Biochemist: What surface does our nanobody cover on its target, the sulfur carrier protein ThiS from Gammaproteobacteria?

Target: MARNRTTGRKRAQAAKVGFADPSRDNARMDILLNGEPRSLAPALTVLELLQLEGLADRRVAVEVNAEIVARGRHAEHRLADGDRVEIVHALGGG

Starting nanobody: QWQLVESGGGLVQAGGSLRLSCTASGFTVSDAETGWYRQTAGNEREWVAFIDDDGDTFYADSVKGRFTISRDNAKNTVYLQMNSLKPEDTAVYYCAADGSYIDPYKHWGQGTPVTVSS

Modelled complex:
């Protein structure tokens, strides 16, 4: 029963200041990208992630949470905090 | 209506091969991005192989070198050739297609079970 980690007061204080505060860049979205932690702007799309990684012009597929996001949906699929993202290169390498 | 029908599953000994087929009706398979997924009981469905509308192919690390995805546009069918099968490949295999923007939903087949015995 000793749930002594009731430190939510600090988080509650920051979280209650209202939403969507641009000055709260520290409330960024955290994902795993190819197994590595990455901190990103909130609601970044798959396409925007590829652009940041320099892969927008490469033959890649993007898996989010064990499911491929079709290339036609890259521009509209928004990533969420905690997403597991894998960028997979086409076989045969180029 | 868009439909996908998987076939070719069954029981096979480890080291063996199976070829799965996914035949589409209601849409042209080369206009879609099509993939194979698999699922074991109590687990999340996982991606296995994928072929995009340009014909580029992609594989999960666990199957790379053993499985080959291909497409036969004349038959409106996508195949998964599974070689060197292992007991851990045992799963229900699903075909899925996801179109361009004009189709907002991913479409799934009913699944074909594959069992690899040791």
């Amino acid at each position: 029963m000793a749930r002594n980690r009731t430190t939510g007061r600090k988080r509650a204080q920051a979280a209650k200041v209202g939403f969507a505060d641009p000055s709260r860049d520290n409330a960024r979205m955290d994902i795993l990208l190819n197994g590595e932690p990455r901190s990103l702007a909130p609601a970044l799309t798959v396409l925007e992630l590829l652009q940041l990684e320099g892969l927008a012009d490469r033959r890649v597929a993007v898996e989010v949470n064990a499911e491929i996001v079709a290339r036609g949906r890259h521009a509209e699929h928004r990533l969420a905090d905690g997403d597991r993202v894998e960028i997979v290169h086409a076989l045969g390498g180029g | 209506q868009w439909q996908l029908v998987e076939s070719g599953g069954g029981l096979v000994q480890a080291g063996g091969s199976l070829r799965l087929s996914c035949t589409a009706s209601g849409f042209t398979v080369s206009d879609a991005e099509t993939g194979w997924y698999r699922q074991t009981a109590g687990n999340e469905r996982e991606w296995v192989a994928f072929i995009d509308d340009d014909g580029d192919t992609f594989y999960a690390d666990s199957v790379k070198g053993r499985f080959t995805i291909s497409r036969d546009n004349a038959k409106n069918t996508v195949y998964l050739q599974m070689n060197s099968l292992k007991p851990e490949d045992t799963a229900v295999y699903y075909c899925a297609a996801d179109g361009s923007y004009i189709d907002p939903y991913k479409h799934w087949g009913q699944g074909t079970p594959v069992t690899v015995s040791s």

Structural biologist: It covers a hydrophobic patch, including I68, V88 and L91, bordered by arginines R59, R71 and R73. The binder's W47, F50 and F58 lie against the patch, while its aspartates pair with the arginines. All structures and outcomes here are computed, not measured. Numbering is sequential along each chain, without an antibody scheme.

Biochemist: What does G99N do in the binder's CDR3?

Structural biologist: It is predicted to destabilize the complex greatly. Glycine only grazes target R73, and the mutant cannot be placed reliably, so contacts offer no explanation.

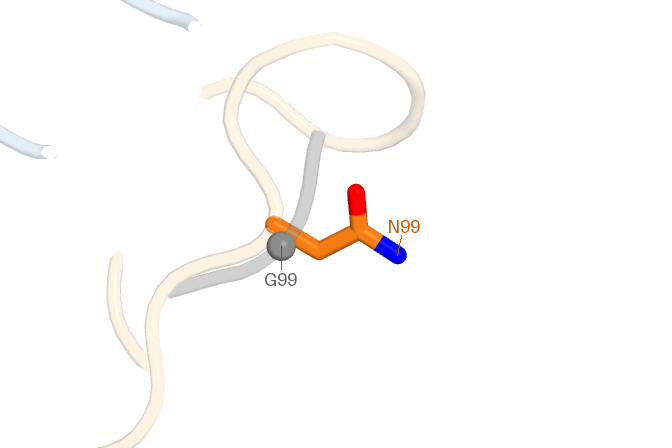
Binder mutation G99N, with the old residue gray and the new orange; target residues, blue elsewhere, are too distant to appear. Each close-up shows one of several predicted models, with close polar atoms joined by dashes; the text counts only contacts that most of the models share.

Biochemist: And D98P, next door?

Structural biologist: That is a far poorer predicted binder. D98 rests on target A70 and forms a salt bridge with R73. Proline removes the charge and restricts the backbone; either could matter, though no dependable pose emerges.

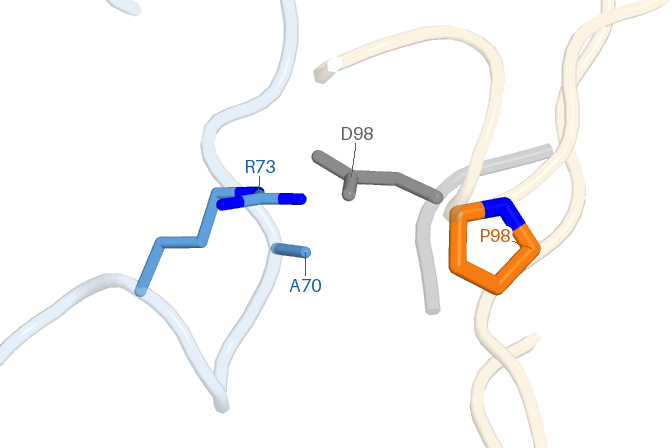
D98P beside target A70 and R73.

Biochemist: What about D56E in CDR2 with G99A?

Structural biologist: The pair is far inferior by the score. D56 touches target A90 and pairs with R59. With the new pose uncertain, I cannot separate lengthening that acid from losing glycine's flexibility.

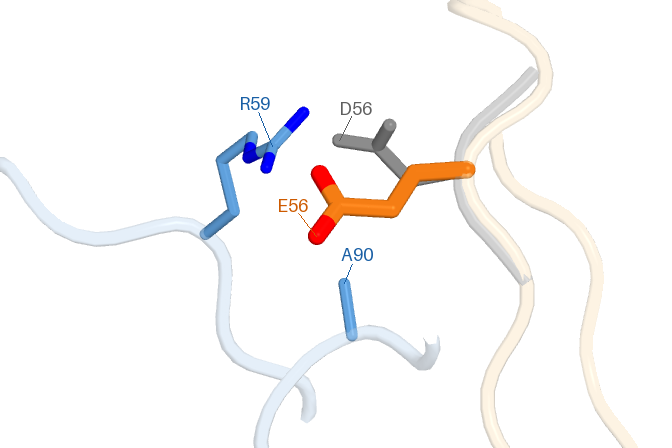
D56E with target R59 and A90.

Biochemist: And D56Q alone?

Structural biologist: It is predicted to be neutral. Glutamine still lies against target R59 and A90, replacing the salt bridge with a hydrogen bond, so the charge seems dispensable here. The starting design remains the incumbent.

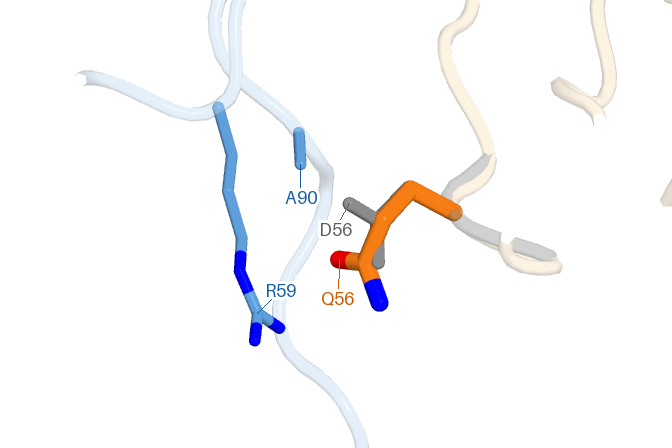
D56Q near target R59 and A90.

Biochemist: How does G99N fare with Y105D, also in CDR3?

Structural biologist: This is a better predicted binder and becomes the incumbent. N99 makes no lasting target contact, and residue 105 only brushes target R73 before and after. Since G99N alone fares badly, Y105D appears responsible, at least alongside N99. Its negative charge may suit the nearby arginine without a direct bridge.

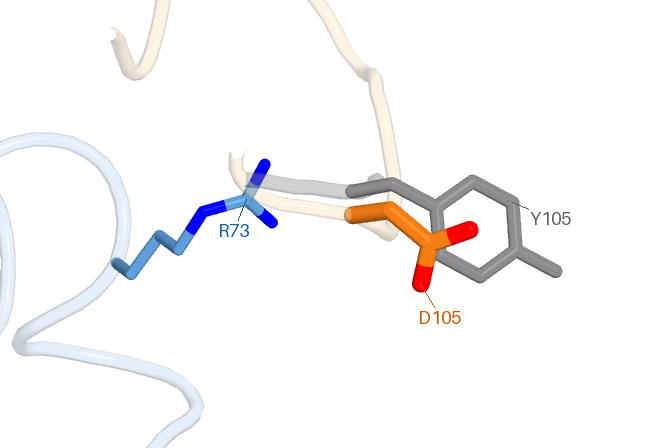
Y105D and target R73.

Biochemist: From there, what about T57V with D98T?

Structural biologist: They are predicted to be deleterious. Residue 57 keeps its backbone hydrogen bond to target L91, which needs no particular side chain. T98, however, loses the bridge to target R73 and scarcely reaches A70, while binder D103 loses its backbone bond to R73. I suspect D98T, though neither mutation is isolated.

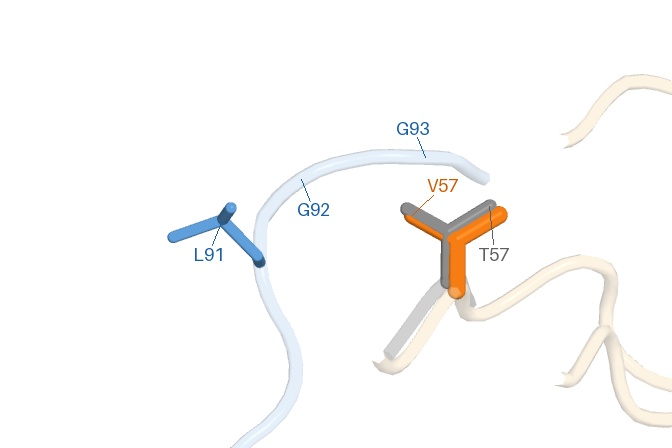
T57V alongside target L91, G92 and G93.

Biochemist: What does D56E do by itself?

Structural biologist: It is inferior to the incumbent by the score. Glutamate retains the packing on target R59 and A90 and the salt bridge, so contacts don't explain it. Length alone is doubtful too, given that glutamine is tolerated in the starting design.

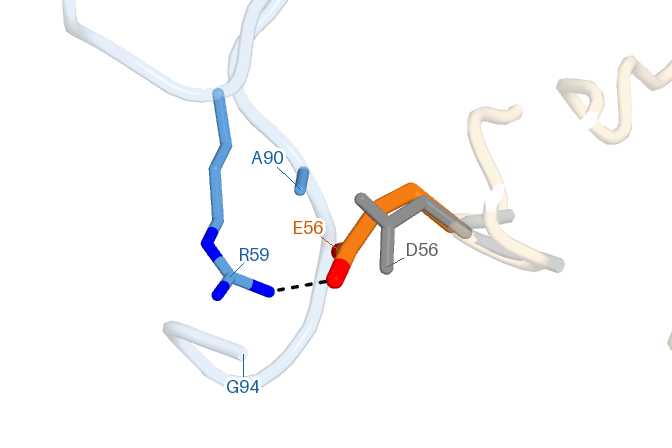
D56E among target R59, A90 and G94.

Biochemist: How about D52Q with K106V?

Structural biologist: Together they are predicted to destabilize the complex. In the incumbent, D52 pairs with target R71, while K106 bridges to target E67 and hydrogen-bonds to the I68 backbone. Removing both charges plausibly costs these links, but the mutant's placement is uncertain.

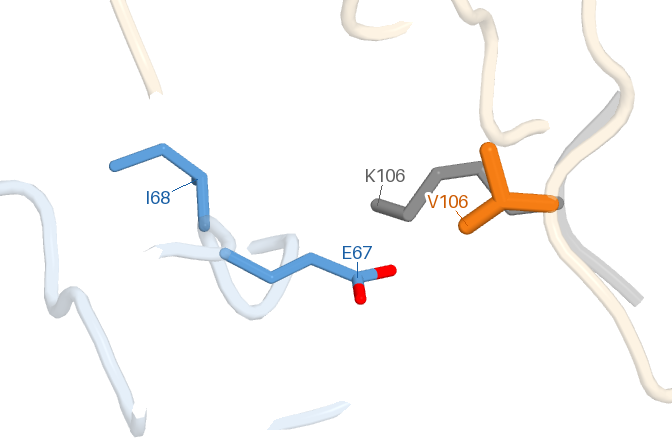
K106V near target E67 and I68.

Biochemist: And D52E with D54E, both in CDR2?

Structural biologist: That gives a poorer predicted binder. Both aspartates bridge to target R71; of the glutamates, only E52 does. Binder E33 also loses its bond to the target's G72 backbone. Reach may matter as well as charge in this cluster.

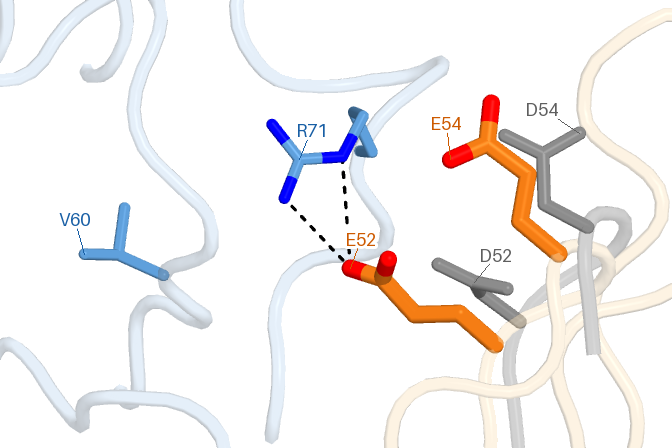
D52E and D54E with target V60 and R71.

Biochemist: What happens with F50M in CDR2?

Structural biologist: It is predicted to stabilize the complex greatly and is carried forward. Phenylalanine sits against target I68, whereas methionine only skims A61 and I68. Binder S100 gains packing on target G72; binder E33 loses its R71 packing and G72 bond, and binder D56 its R59 packing. A flexible side chain might let the interface settle differently, but these contacts hardly explain so large a gain.

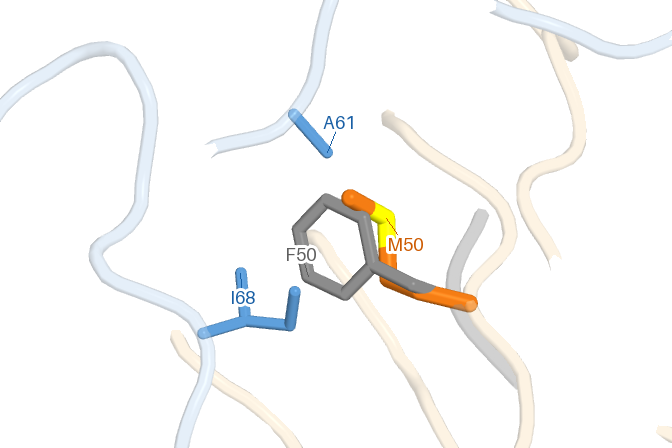
F50M beside target A61 and I68.

Biochemist: And P104W in CDR3?

Structural biologist: It is predicted to be strongly deleterious. Tryptophan keeps the backbone bond to target R73 and adds packing on R73 and E76, and binder D56 regains its packing on target R59. Yet binder D103 loses its backbone bond to R73. Proline may hold a loop shape worth more than the added contact.

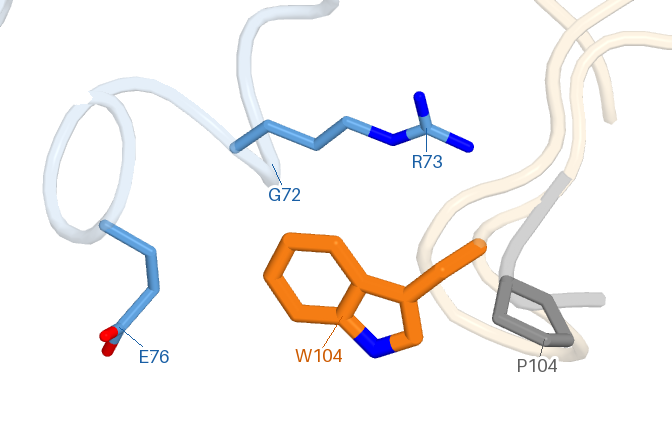
P104W with target G72, R73 and E76.

Biochemist: What about D54A?

Structural biologist: It is about level by the score, so the incumbent stays. Alanine gives up the bridge to target R71, but binder E33 forms one, perhaps compensating.

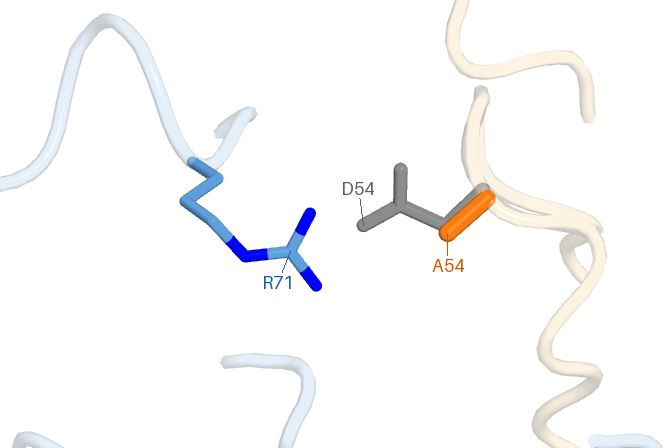
D54A and target R71.

Biochemist: How does D105T fare?

Structural biologist: It makes a much poorer predicted binder. Both residues barely reach target R73, so direct contacts give no reason. A longer-range attraction or an effect on loop shape could explain why aspartate outperforms both threonine and tyrosine.

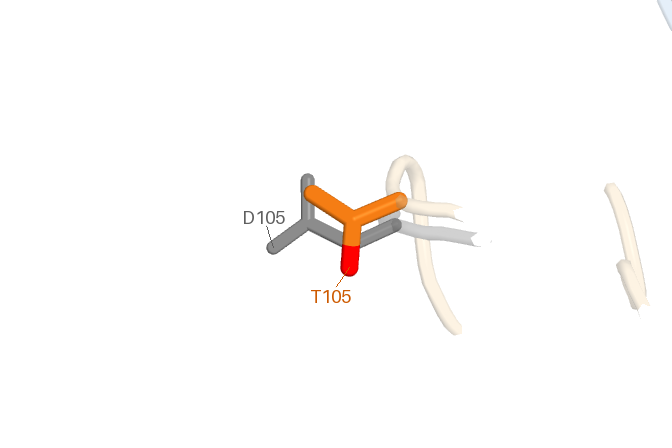
D105T, with no target residue near enough to draw.

Biochemist: Suppose D56S is combined with D98P?

Structural biologist: That design is far inferior by the score. It removes the acids that pair with target R59 and R73, and has no trustworthy pose. Judging from its effect on the starting design, D98P could suffice.

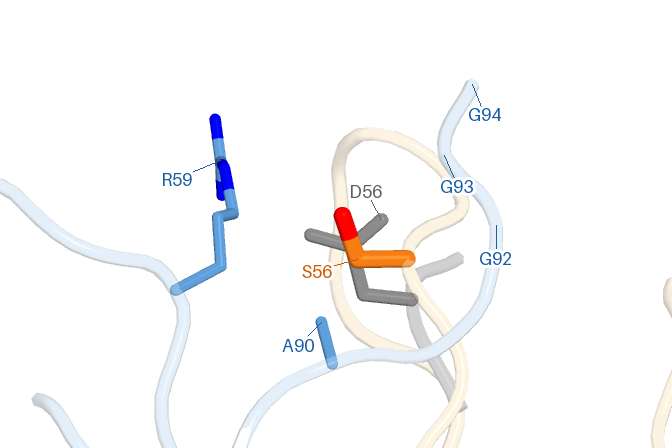
D56S near target R59, A90 and G92 to G94.

Biochemist: And N99Y with K106G?

Structural biologist: They are predicted to destabilize the complex severely. N99 now just grazes target R73, while K106 lies against target E67 and bonds to the I68 backbone. Added bulk or the missing lysine could be responsible; without a reliable pose, I cannot say which.

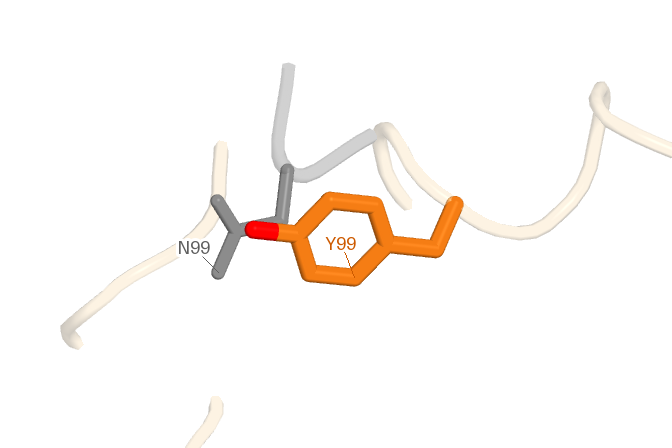
N99Y, with no target residue within drawing range.

Biochemist: What about D56S with Y59N?

Structural biologist: The combination is predicted to be deleterious. Serine trades the bridge to target R59 for a hydrogen bond and loses the packing on A90. N59 still touches target L91, as tyrosine does, but binder D54 loses its bridge to target R71. Either smaller side chain may contribute.

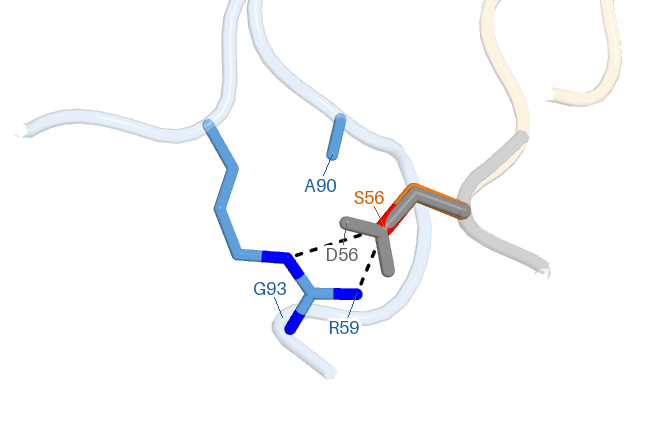
D56S with target R59, A90 and G93.

Biochemist: And D53G with D56K?

Structural biologist: This is a far poorer predicted binder. The aspartates pair with target R71 and R59, respectively. Glycine removes one acid and lysine may repel R59, although the new arrangement is unresolved.

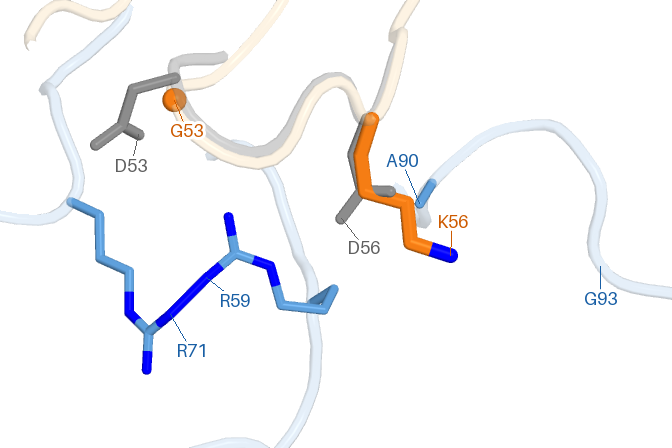
D56K and D53G among target R59, R71, A90 and G93.

Biochemist: Which design comes out best overall?

Structural biologist: The one carrying F50M, G99N and Y105D, a far better predicted binder than the start.

Final nanobody: QWQLVESGGGLVQAGGSLRLSCTASGFTVSDAETGWYRQTAGNEREWVAMIDDDGDTFYADSVKGRFTISRDNAKNTVYLQMNSLKPEDTAVYYCAADNSYIDPDKHWGQGTPVTVSS

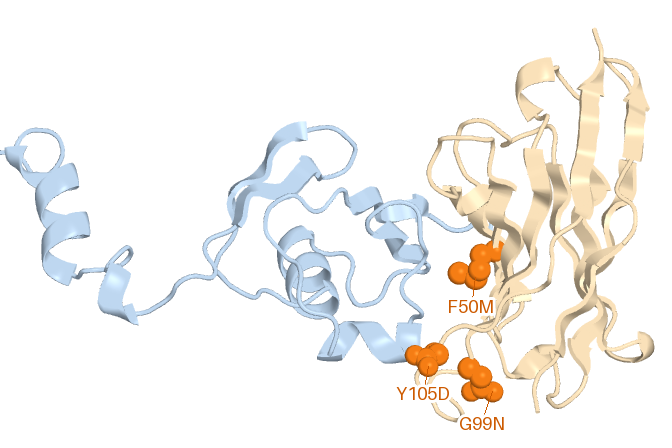
The final complex, with the target pale blue, the binder pale orange and side chains differing from the start as orange spheres.

Biochemist: So what does this target want from a binder?

Structural biologist: The predictions favor a hydrophobic center with acidic edges. Binder Y37, W47 and F58 pack against the target around E67, I68 and V88, though none is varied here. Residue 57 bonds through its backbone to target L91, and methionine is preferred to phenylalanine at 50.

Around that center, the favored binder offers D52 and D53 to target R71, D98 to R73, and K106 to E67 and I68. Position 56, facing target R59, takes aspartate or glutamine, and 54 tolerates alanine. CDR3 does best with P104 and with D105 accompanying N99.

The predictions disfavor proline at 98, tryptophan at 104, glutamate at 56 and N99 without D105. Paired mutations also caution against removing K106 or putting a positive charge opposite target R59.